The target was a Porphyromonas HAD-superfamily subfamily IB hydrolase (TIGR01490).

Target sequence: MQSCGSFVWHLPYYLYQYAAYRLSGGVADRYKERIIGTVVRGWSYEEGLQRGAAFADQIDQMLRPEAIRRLEQHQRDGHRTILLTASTDLAVSSWARRRGFDLVLATELELAEGLYTGRFATPNCKGAEKVRRLDLALPEWRTVTTYGYGDSASDRNFLALCTKHYYGTFE

Starting minibinder: DEIESIRRSIPQNLRYARELLRRHERGEPGMTPETVEVQFLLFMELHFDSGRGRPDDPEPVALF

Folding the sequences together gives this model.
């Protein structure tokens, strides 16, 4: 059985990058990109799909039941469902497909010649970038009925433009 | 604030790392050292931009 010594040795570095990102107020994207890039650089797209699919079970175990019930209610009502997230497409796309989201707007990882470069292809999908991504993908979203859900200060940009918005709750 | 968010999330990241290491130590199929590291970093990624409350949740969904 191979040892996890390398992972344990690098853990303080990962936590440092995480803390630095958070202390910047989530604007120093290089820390986030660096950690993620360390993992994914050189992976094929297909390997990324496999790893994301394996991670999807963990995402399911972390979800609040009320969030799932609300998503399923919207789906039963025939509403278009969009996952709008700062998480990377690699990390969440397989889970989002499993849950039946109609559209995933996530931080996109760069691919070159079928391999991940370790860099972001889009700005971090948070704050004003969430609004920009919605504008591009669904030009008329501001004029139709929307139910927005968010839990961070950076979500206020898109939530303020929704017909109904829910901050920190799914009711 | 950001300091309070970090105070809560660092222990969470450490608890998750510990759980992954335990699964590896138990010999769980497919829980290789590489998988432990990948799963941890994907978990940490989910929480880079999370707000308050349960850091387990993906970023909010906009529904139409």
């Amino acid at each position: 059985m191979q040892s996890c010594g390398s992972f344990v040795w690098h853990l303080p570095y990962y936590l440092y990058q995480y803390a630095a990102y958070r202390l910047s107020g989530g604007v120093a994207d290089r820390y986030k990109e660096r950690i993620i890039g360390t993992v994914v650089r050189g992976w094929s797209y297909e390997e990324g799909l496999q790893r994301g699919a394996a991670f999807a079970d963990q995402i399911d175990q972390m979800l609040r039941p009320e969030a799932i019930r609300r998503l399923e209610q919207h789906q039963r009502d025939g509403h278009r469902t969009i996952l709008l997230t700062a998480s990377t497409d690699l990390a969440v796309s397989s889970w989002a497909r499993r849950r039946g989201f109609d559209l995933v707007l996530a931080t996109e990882l760069e691919l070159a010649e079928g391999l991940y470069t370790g860099r972001f292809a889009t700005p971090n999908c948070k704050g004003a970038e969430k609004v920009r991504r919605l504008d591009l993908a669904l030009p008329e979203w501001r004029t139709v009925t929307t139910y927005g859900y968010g839990d961070s200060a950076s979500d206020r940009n898109f939530l303020a433009l929704c017909t109904k918005h829910y901050y920190g709750t799914f009711e | 604030d950001e300091i309070e968010s970090i105070r809560r999330s660092i222990p969470q990241n450490l608890r998750y790392a510990r759980e992954l290491l335990r699964r590896h130590e138990r010999g769980e199929p497919g829980m290789t050292p590489e998988t432990v590291e990948v799963q941890f970093l994907l978990f940490m990624e989910l929480h880079f931009d999370s707000g308050r409350g349960r850091p387990d949740d993906p970023e909010p969904v906009a529904l139409f």

All structures and binding effects below are model predictions, and experiments might show otherwise.

## Mutant 1: L21E/E37R/V61E

With L21E/E37R/V61E in place, the binder was predicted to fall far short of the parent sequence, initially the starting design. L21, in helix 1, had packed against target C4, F7 and V8, while E37, in helix 2, hydrogen-bonded to target Y14. V61, in the terminal strand, had touched target I82 and F101. No reliable complex emerged, perhaps because charges had entered nonpolar sites.

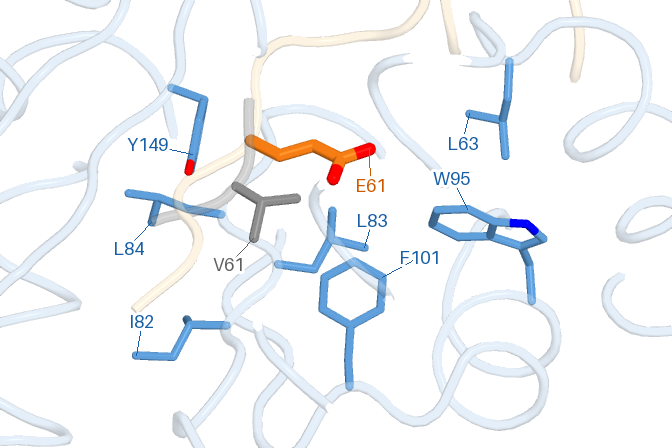
V61E near target I82, F101 and Y149, with the old side chain gray, the new one orange and target residues blue. Only one of the repeated predictions is pictured each time, with dashes for its possible hydrogen bonds; the text counts only contacts that most of the models share.

## Mutant 2: D49G

The D49G mutant performed worse than the parent sequence in the prediction. Loop residue D49 had formed salt bridges with target K32 and K126 and hydrogen bonds with target Y21 and N124. Glycine cannot supply these, which may explain why the mutant could not be placed with confidence.

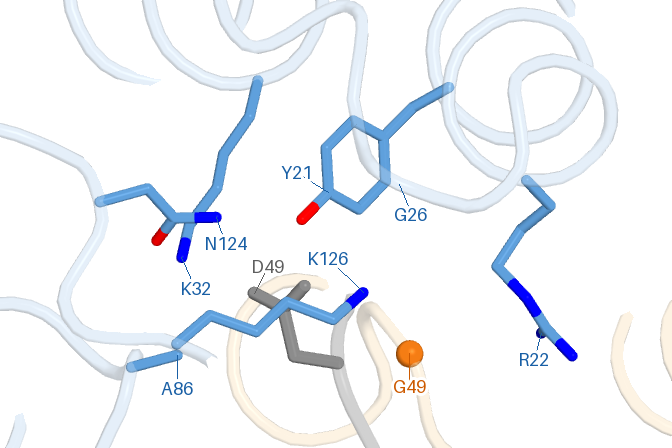
D49G near target Y21, K32, N124 and K126.

## Mutant 3: F40Y

For F40Y, predicted binding held. Both rings packed from helix 2 against target F7, L11 and Y14, so the added hydroxyl seemed tolerated but unrewarded. F40 stayed.

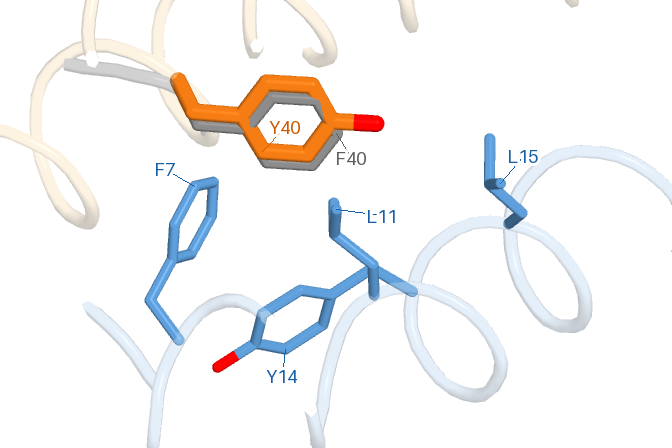
F40Y near target F7, L11 and Y14.

## Mutant 4: P33L/V38D/V61E

Carrying P33L/V38D/V61E, the binder was expected to underperform the parent sequence badly. In helix 2, P33 had rested on target Q2, S3 and C4, and V38 on target W43 and R51. The modelled pose was uncertain. V61E recurred from mutant 1, but was never tested alone.

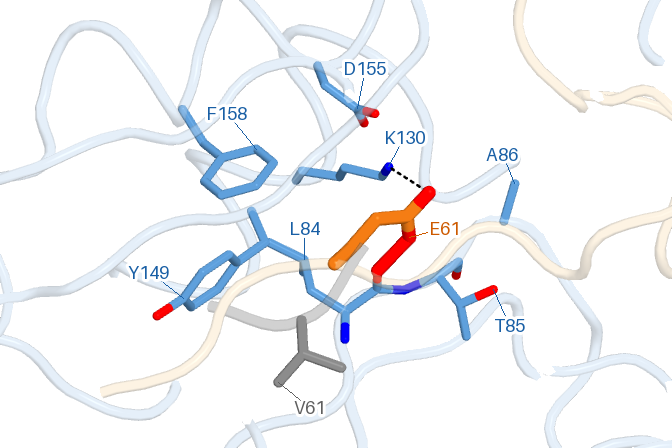
V61E near target L84, Y149 and F158.

## Mutant 5: F43Y/E59W

The F43Y/E59W mutant outperformed the parent sequence in the model and replaced it. Y43 kept the helix 2 contacts with target F55 and M62. Loop residue E59 had paired with target K130 but lain near the acidic target D151 and D155, whereas W59 packed on target L63 and W95. Trading repulsion for nonpolar contact plausibly helped, though neither mutation was isolated.

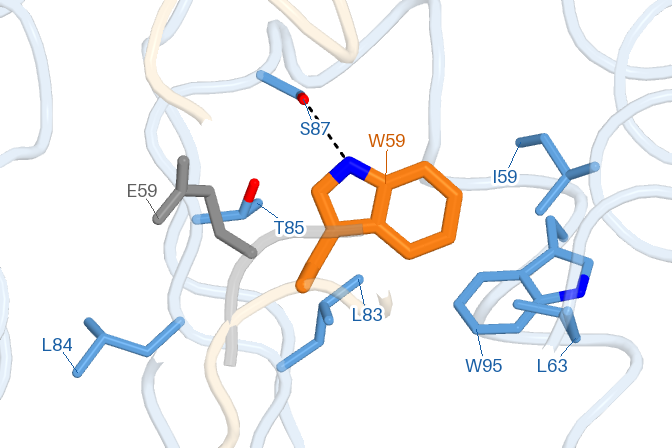
E59W near target L63 and W95.

## Mutant 6: I6Q

With I6Q, predicted binding worsened. I6, in helix 1, had packed on target R22 and L23. Glutamine hydrogen-bonded to the R22 backbone but lost L23, and binder M44 left target L15. Nonpolar packing apparently mattered more here than an extra hydrogen bond.

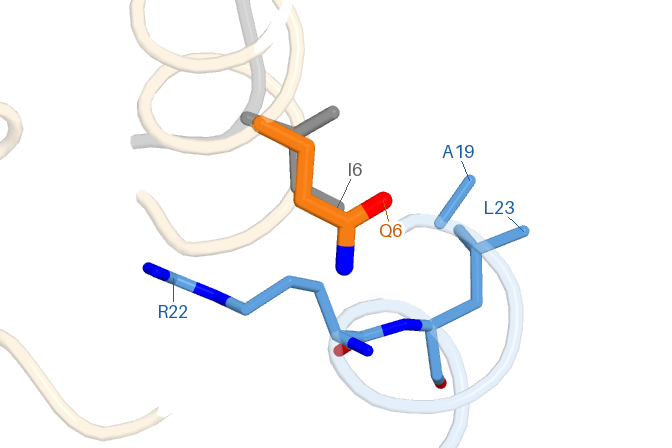
I6Q near target A19, R22 and L23.

## Mutant 7: F40D/D56E

Once F40D/D56E was introduced, the modelled binder lagged far behind the parent sequence and had no dependable pose. Loop residue D56 had only grazed the target. The likelier cause was F40D, which swapped a ring for a charge beside target F7, L11 and Y14.

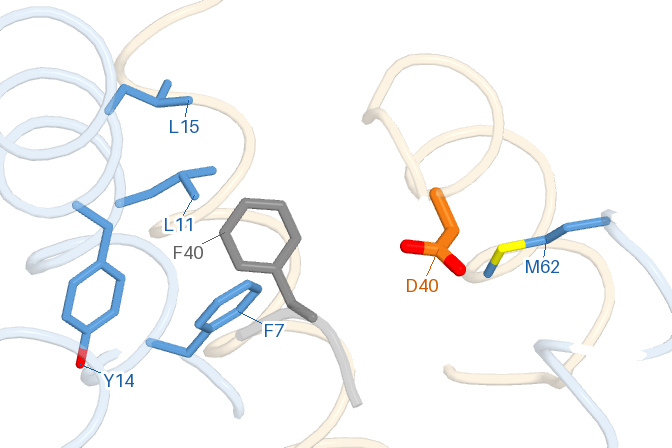
F40D laid onto the earlier design's pose, near target F7, L11 and Y14.

## Mutant 8: L63A

The L63A mutant was predicted to perform on par with the parent sequence and was not kept. In that parent, strand residue L63 had made little contact. Alanine touched target H74 and formed a backbone hydrogen bond with target Y147, an interaction that needs no large side chain.

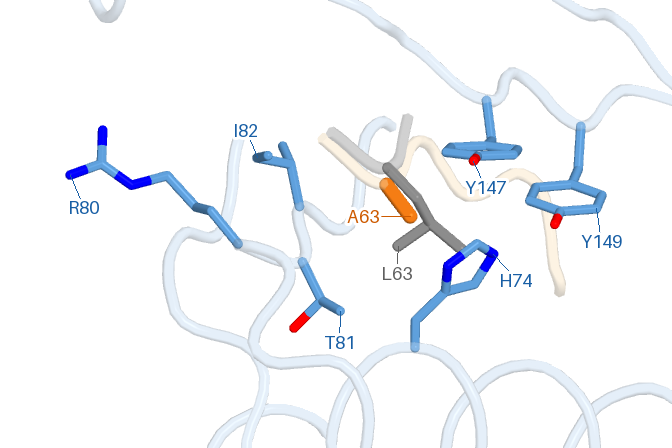
L63A near target H74 and Y147.

## Mutant 9: V38T/P55W/V61F

For V38T/P55W/V61F, computed binding was about unchanged, and the parent sequence stayed. Threonine, similar to valine in shape, retained target W43 and R51. W55 in the loop reached target M62 and F61 reached target Y149, where the old residues had made only slight contact, yet this brought no net gain.

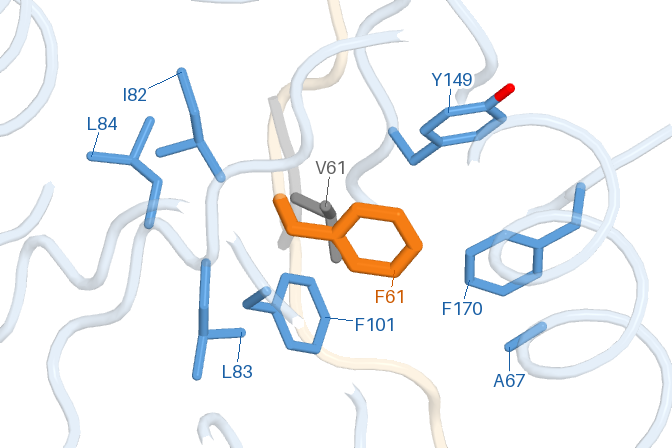
V61F near target I82, F101 and Y149.

## Mutant 10: H47F

With H47F in place, the binder was predicted to outbind the parent sequence by a wide margin, and it became the new parent. H47, ending helix 2, had made backbone hydrogen bonds to target Y18 and R22. Phenylalanine kept the R22 bond and packed against target Y18 and M62, while binder L46 also gained target M62. The less polar ring probably suited these hydrophobic neighbors better.

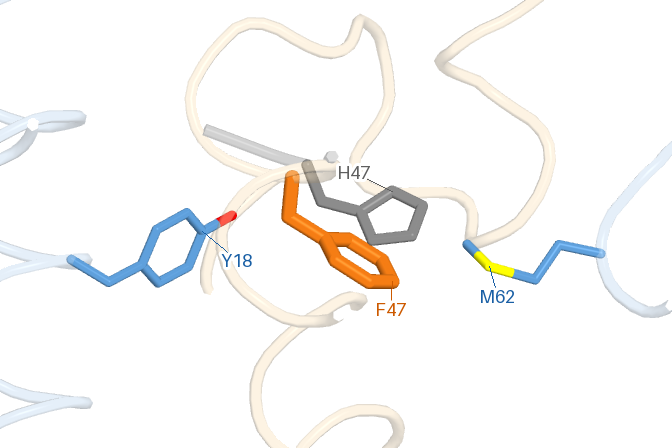
H47F near target Y18 and M62.

## Mutant 11: N13M/L63E

The N13M/L63E mutant came out level with the parent sequence in the prediction. In helix 1, N13 had merely brushed target L15, whereas methionine packed on target L15 and Y18. E63 added a salt bridge to target R80. Despite these contacts, the pair was not carried forward.

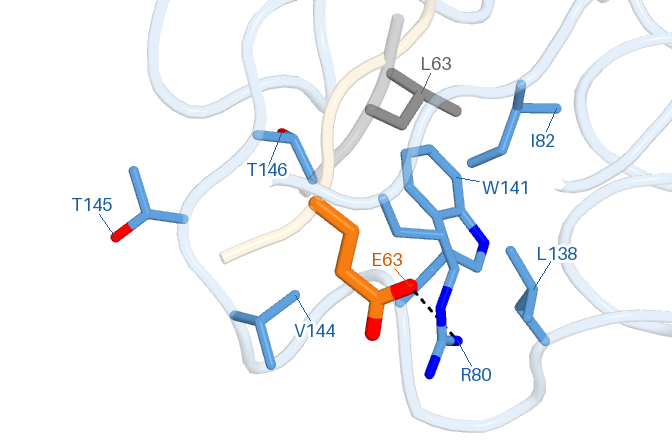
L63E near target R80 and V144.

## Mutant 12: E2D/D49E

With E2D/D49E, predicted binding worsened sharply. The shorter D2, in helix 1, lost the salt bridge to target R22. The longer E49 kept target K32 and K126 but lost its hydrogen bond to target N124. Binder F47 and S50 also lost backbone bonds to target R22. Both charges were preserved, suggesting that length mattered at one or both sites.

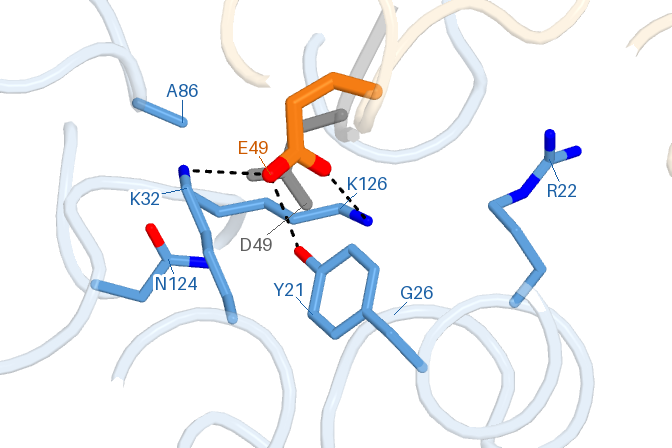
D49E near target Y21, K32, N124 and K126.

## Mutant 13: P60A

Bearing P60A, the binder appeared to match the parent sequence in the model. Unlike proline, alanine has a backbone NH, and this loop residue now paired with the backbone of target Y149 and packed on target L84 and F158. No advantage followed, so P60 remained.

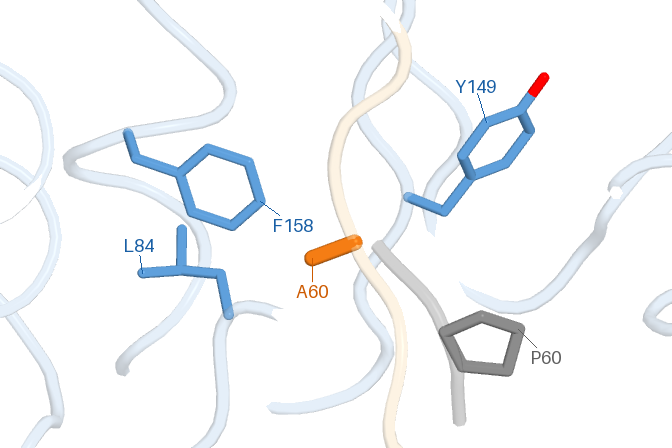
P60A near target L84, Y149 and F158, with the old binder laid onto the new pose.

## Mutant 14: L42M/F48L/G51T

The L42M/F48L/G51T mutant was predicted to perform far worse than the parent sequence. In helix 2, M42 retained target F55 and A91, and L48 retained target Y18, Y21 and K32. In the loop, T51 lost glycine's backbone hydrogen bond to target D151. These contacts did not fully explain so large a drop, though leucine may have filled the ring's space less well.

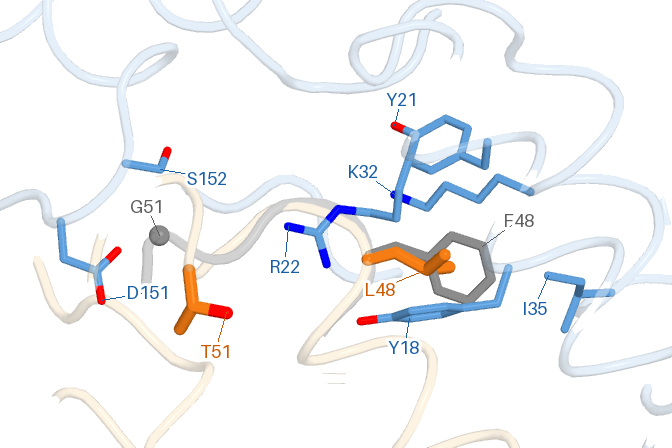
F48L and G51T near target Y18, Y21, K32 and D151.

## Mutant 15: E37K/Y43K

For E37K/Y43K, computed binding fell steeply. K37 lost both its packing and its hydrogen bond with target Y14. K43 lost target Q58 and brought a charge against target F55 and M62, where aromatic rings had sat. Either could have been responsible.

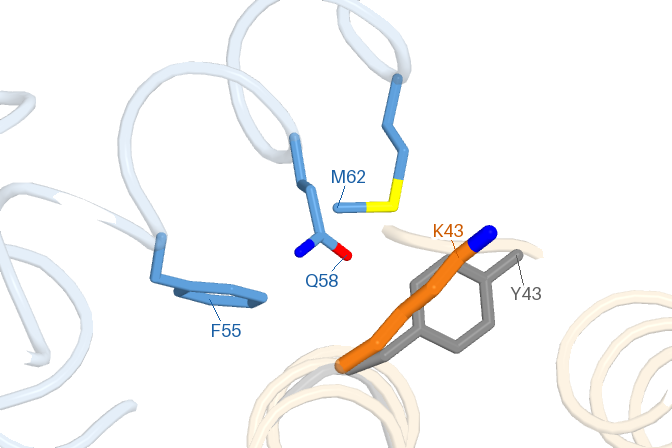
Y43K near target F55, Q58 and M62.

## Mutant 16: A62L

With A62L in place, the binder was expected to match the parent sequence, which was retained. Both residues only skimmed target T81, I82 and Y147, so extra bulk in the strand seemed to find little to grip.

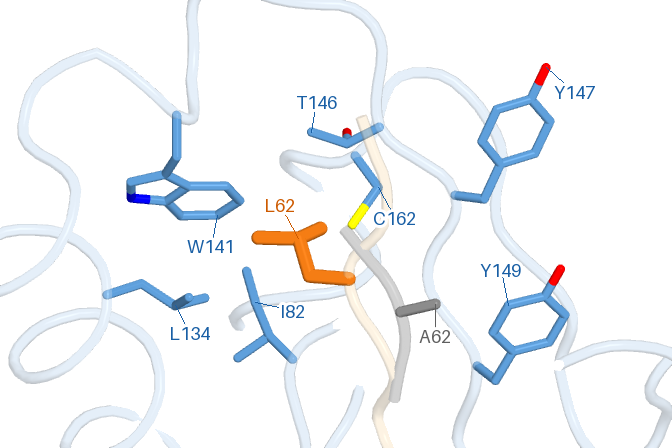
A62L near target I82, T146 and Y147.

## Mutant 17: L41F/E45Q/F64W

The L41F/E45Q/F64W mutant fared far worse than the parent sequence in the model. In helix 2, F41 exchanged target Y14 for I36, while Q45 lost glutamate's hydrogen bonds to target T88 and its packing on target I36. The terminal W64 gained a backbone bond to target T145. The helix losses probably outweighed it.

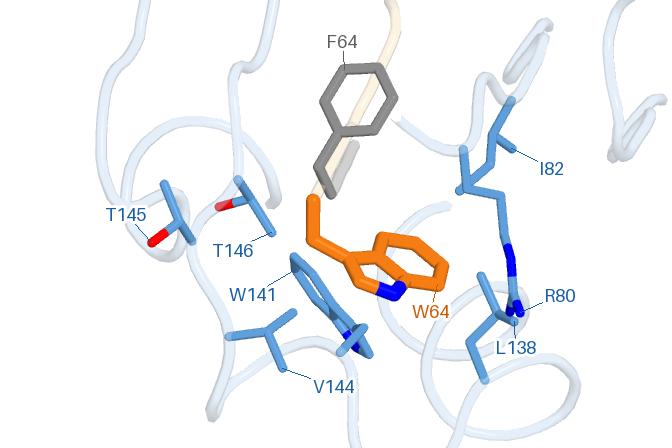
F64W near target V144, T145 and T146.

## Mutant 18: N13M/G51D/D57L

With N13M/G51D/D57L, predicted binding improved, and this became the parent sequence. M13 again packed on target L15 and Y18. D51 gave up the bond to target D151 but touched target S152 and hydrogen-bonded to the backbone of target A153. Loop residue D57 had lain near the like-charged target D151, whereas leucine packed on target M62. Relieving that repulsion may have helped, but the contributions were not separated.

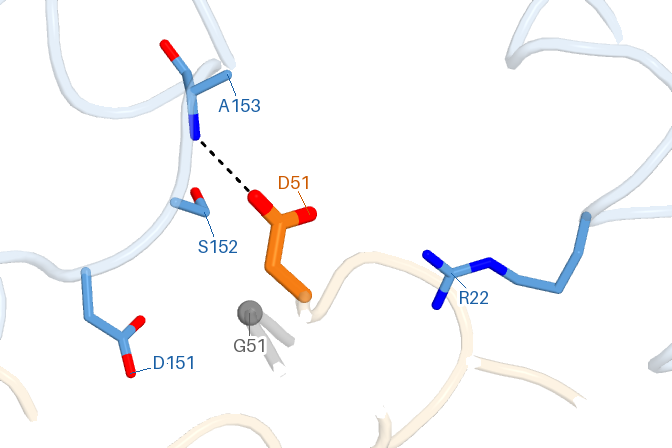
G51D near target D151, S152 and A153.

## Mutant 19: V38T/D56S/F64R

Given V38T/D56S/F64R, the binder was predicted to match the parent sequence, so these mutations were dropped. T38 again preserved target W43 and R51. S56 lost the hydrogen bonds to target T85 and S87, while R64 kept the backbone bond to target T145 and added contact with target H79.

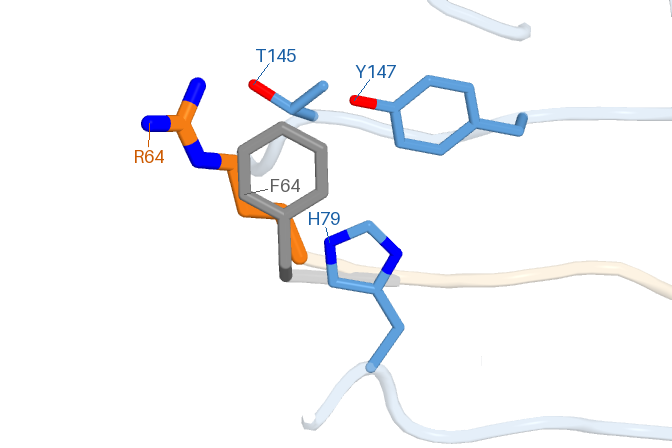
F64R near target H79 and T145.

## What the predictions favored

Mutant 18 was the best design, with a confidently modelled interface and predicted binding far better than at the start. It carried N13M/F43Y/H47F/G51D/D57L/E59W.

Final sequence: DEIESIRRSIPQMLRYARELLRRHERGEPGMTPETVEVQFLLYMELFFDSDRGRPDLPWPVALF

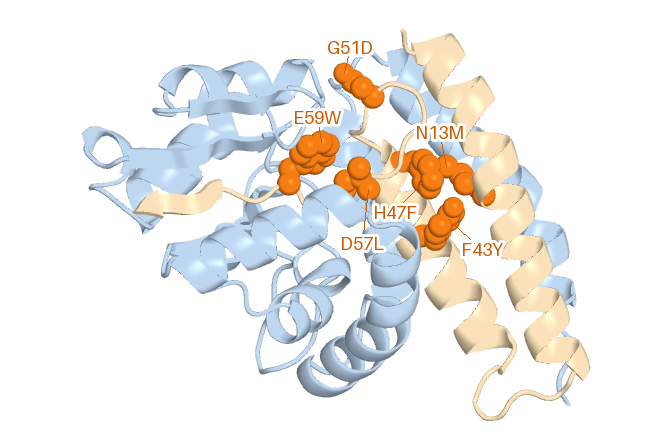
The final complex, with the target pale blue, the binder pale orange and side chains that differ from the start as orange spheres.

The predictions favored hydrophobic helix faces: binder I6 against target R22 and L23, binder L21 and an aromatic residue at 40 against target F7, and rings at binder 43, 47 and 48 against target F55, M62 and Y18. H47F was the only single mutation to bring a predicted gain.

They also favored keeping binder D49 between target K32 and K126, along with glutamates at binder 2, 37 and 45 facing target R22, Y14 and T88, although those glutamates were changed only in combinations. Nonpolar residues at binder 57 and 59 accompanied gains, replacing acids that had lain near target D151. The terminal strand paired largely through its backbone, shifted between models and tolerated varied side chains.

The changes to avoid, by these predictions, were charges on the hydrophobic helix faces, probably glutamate at binder 61, and seemingly conservative swaps that broke existing polar contacts.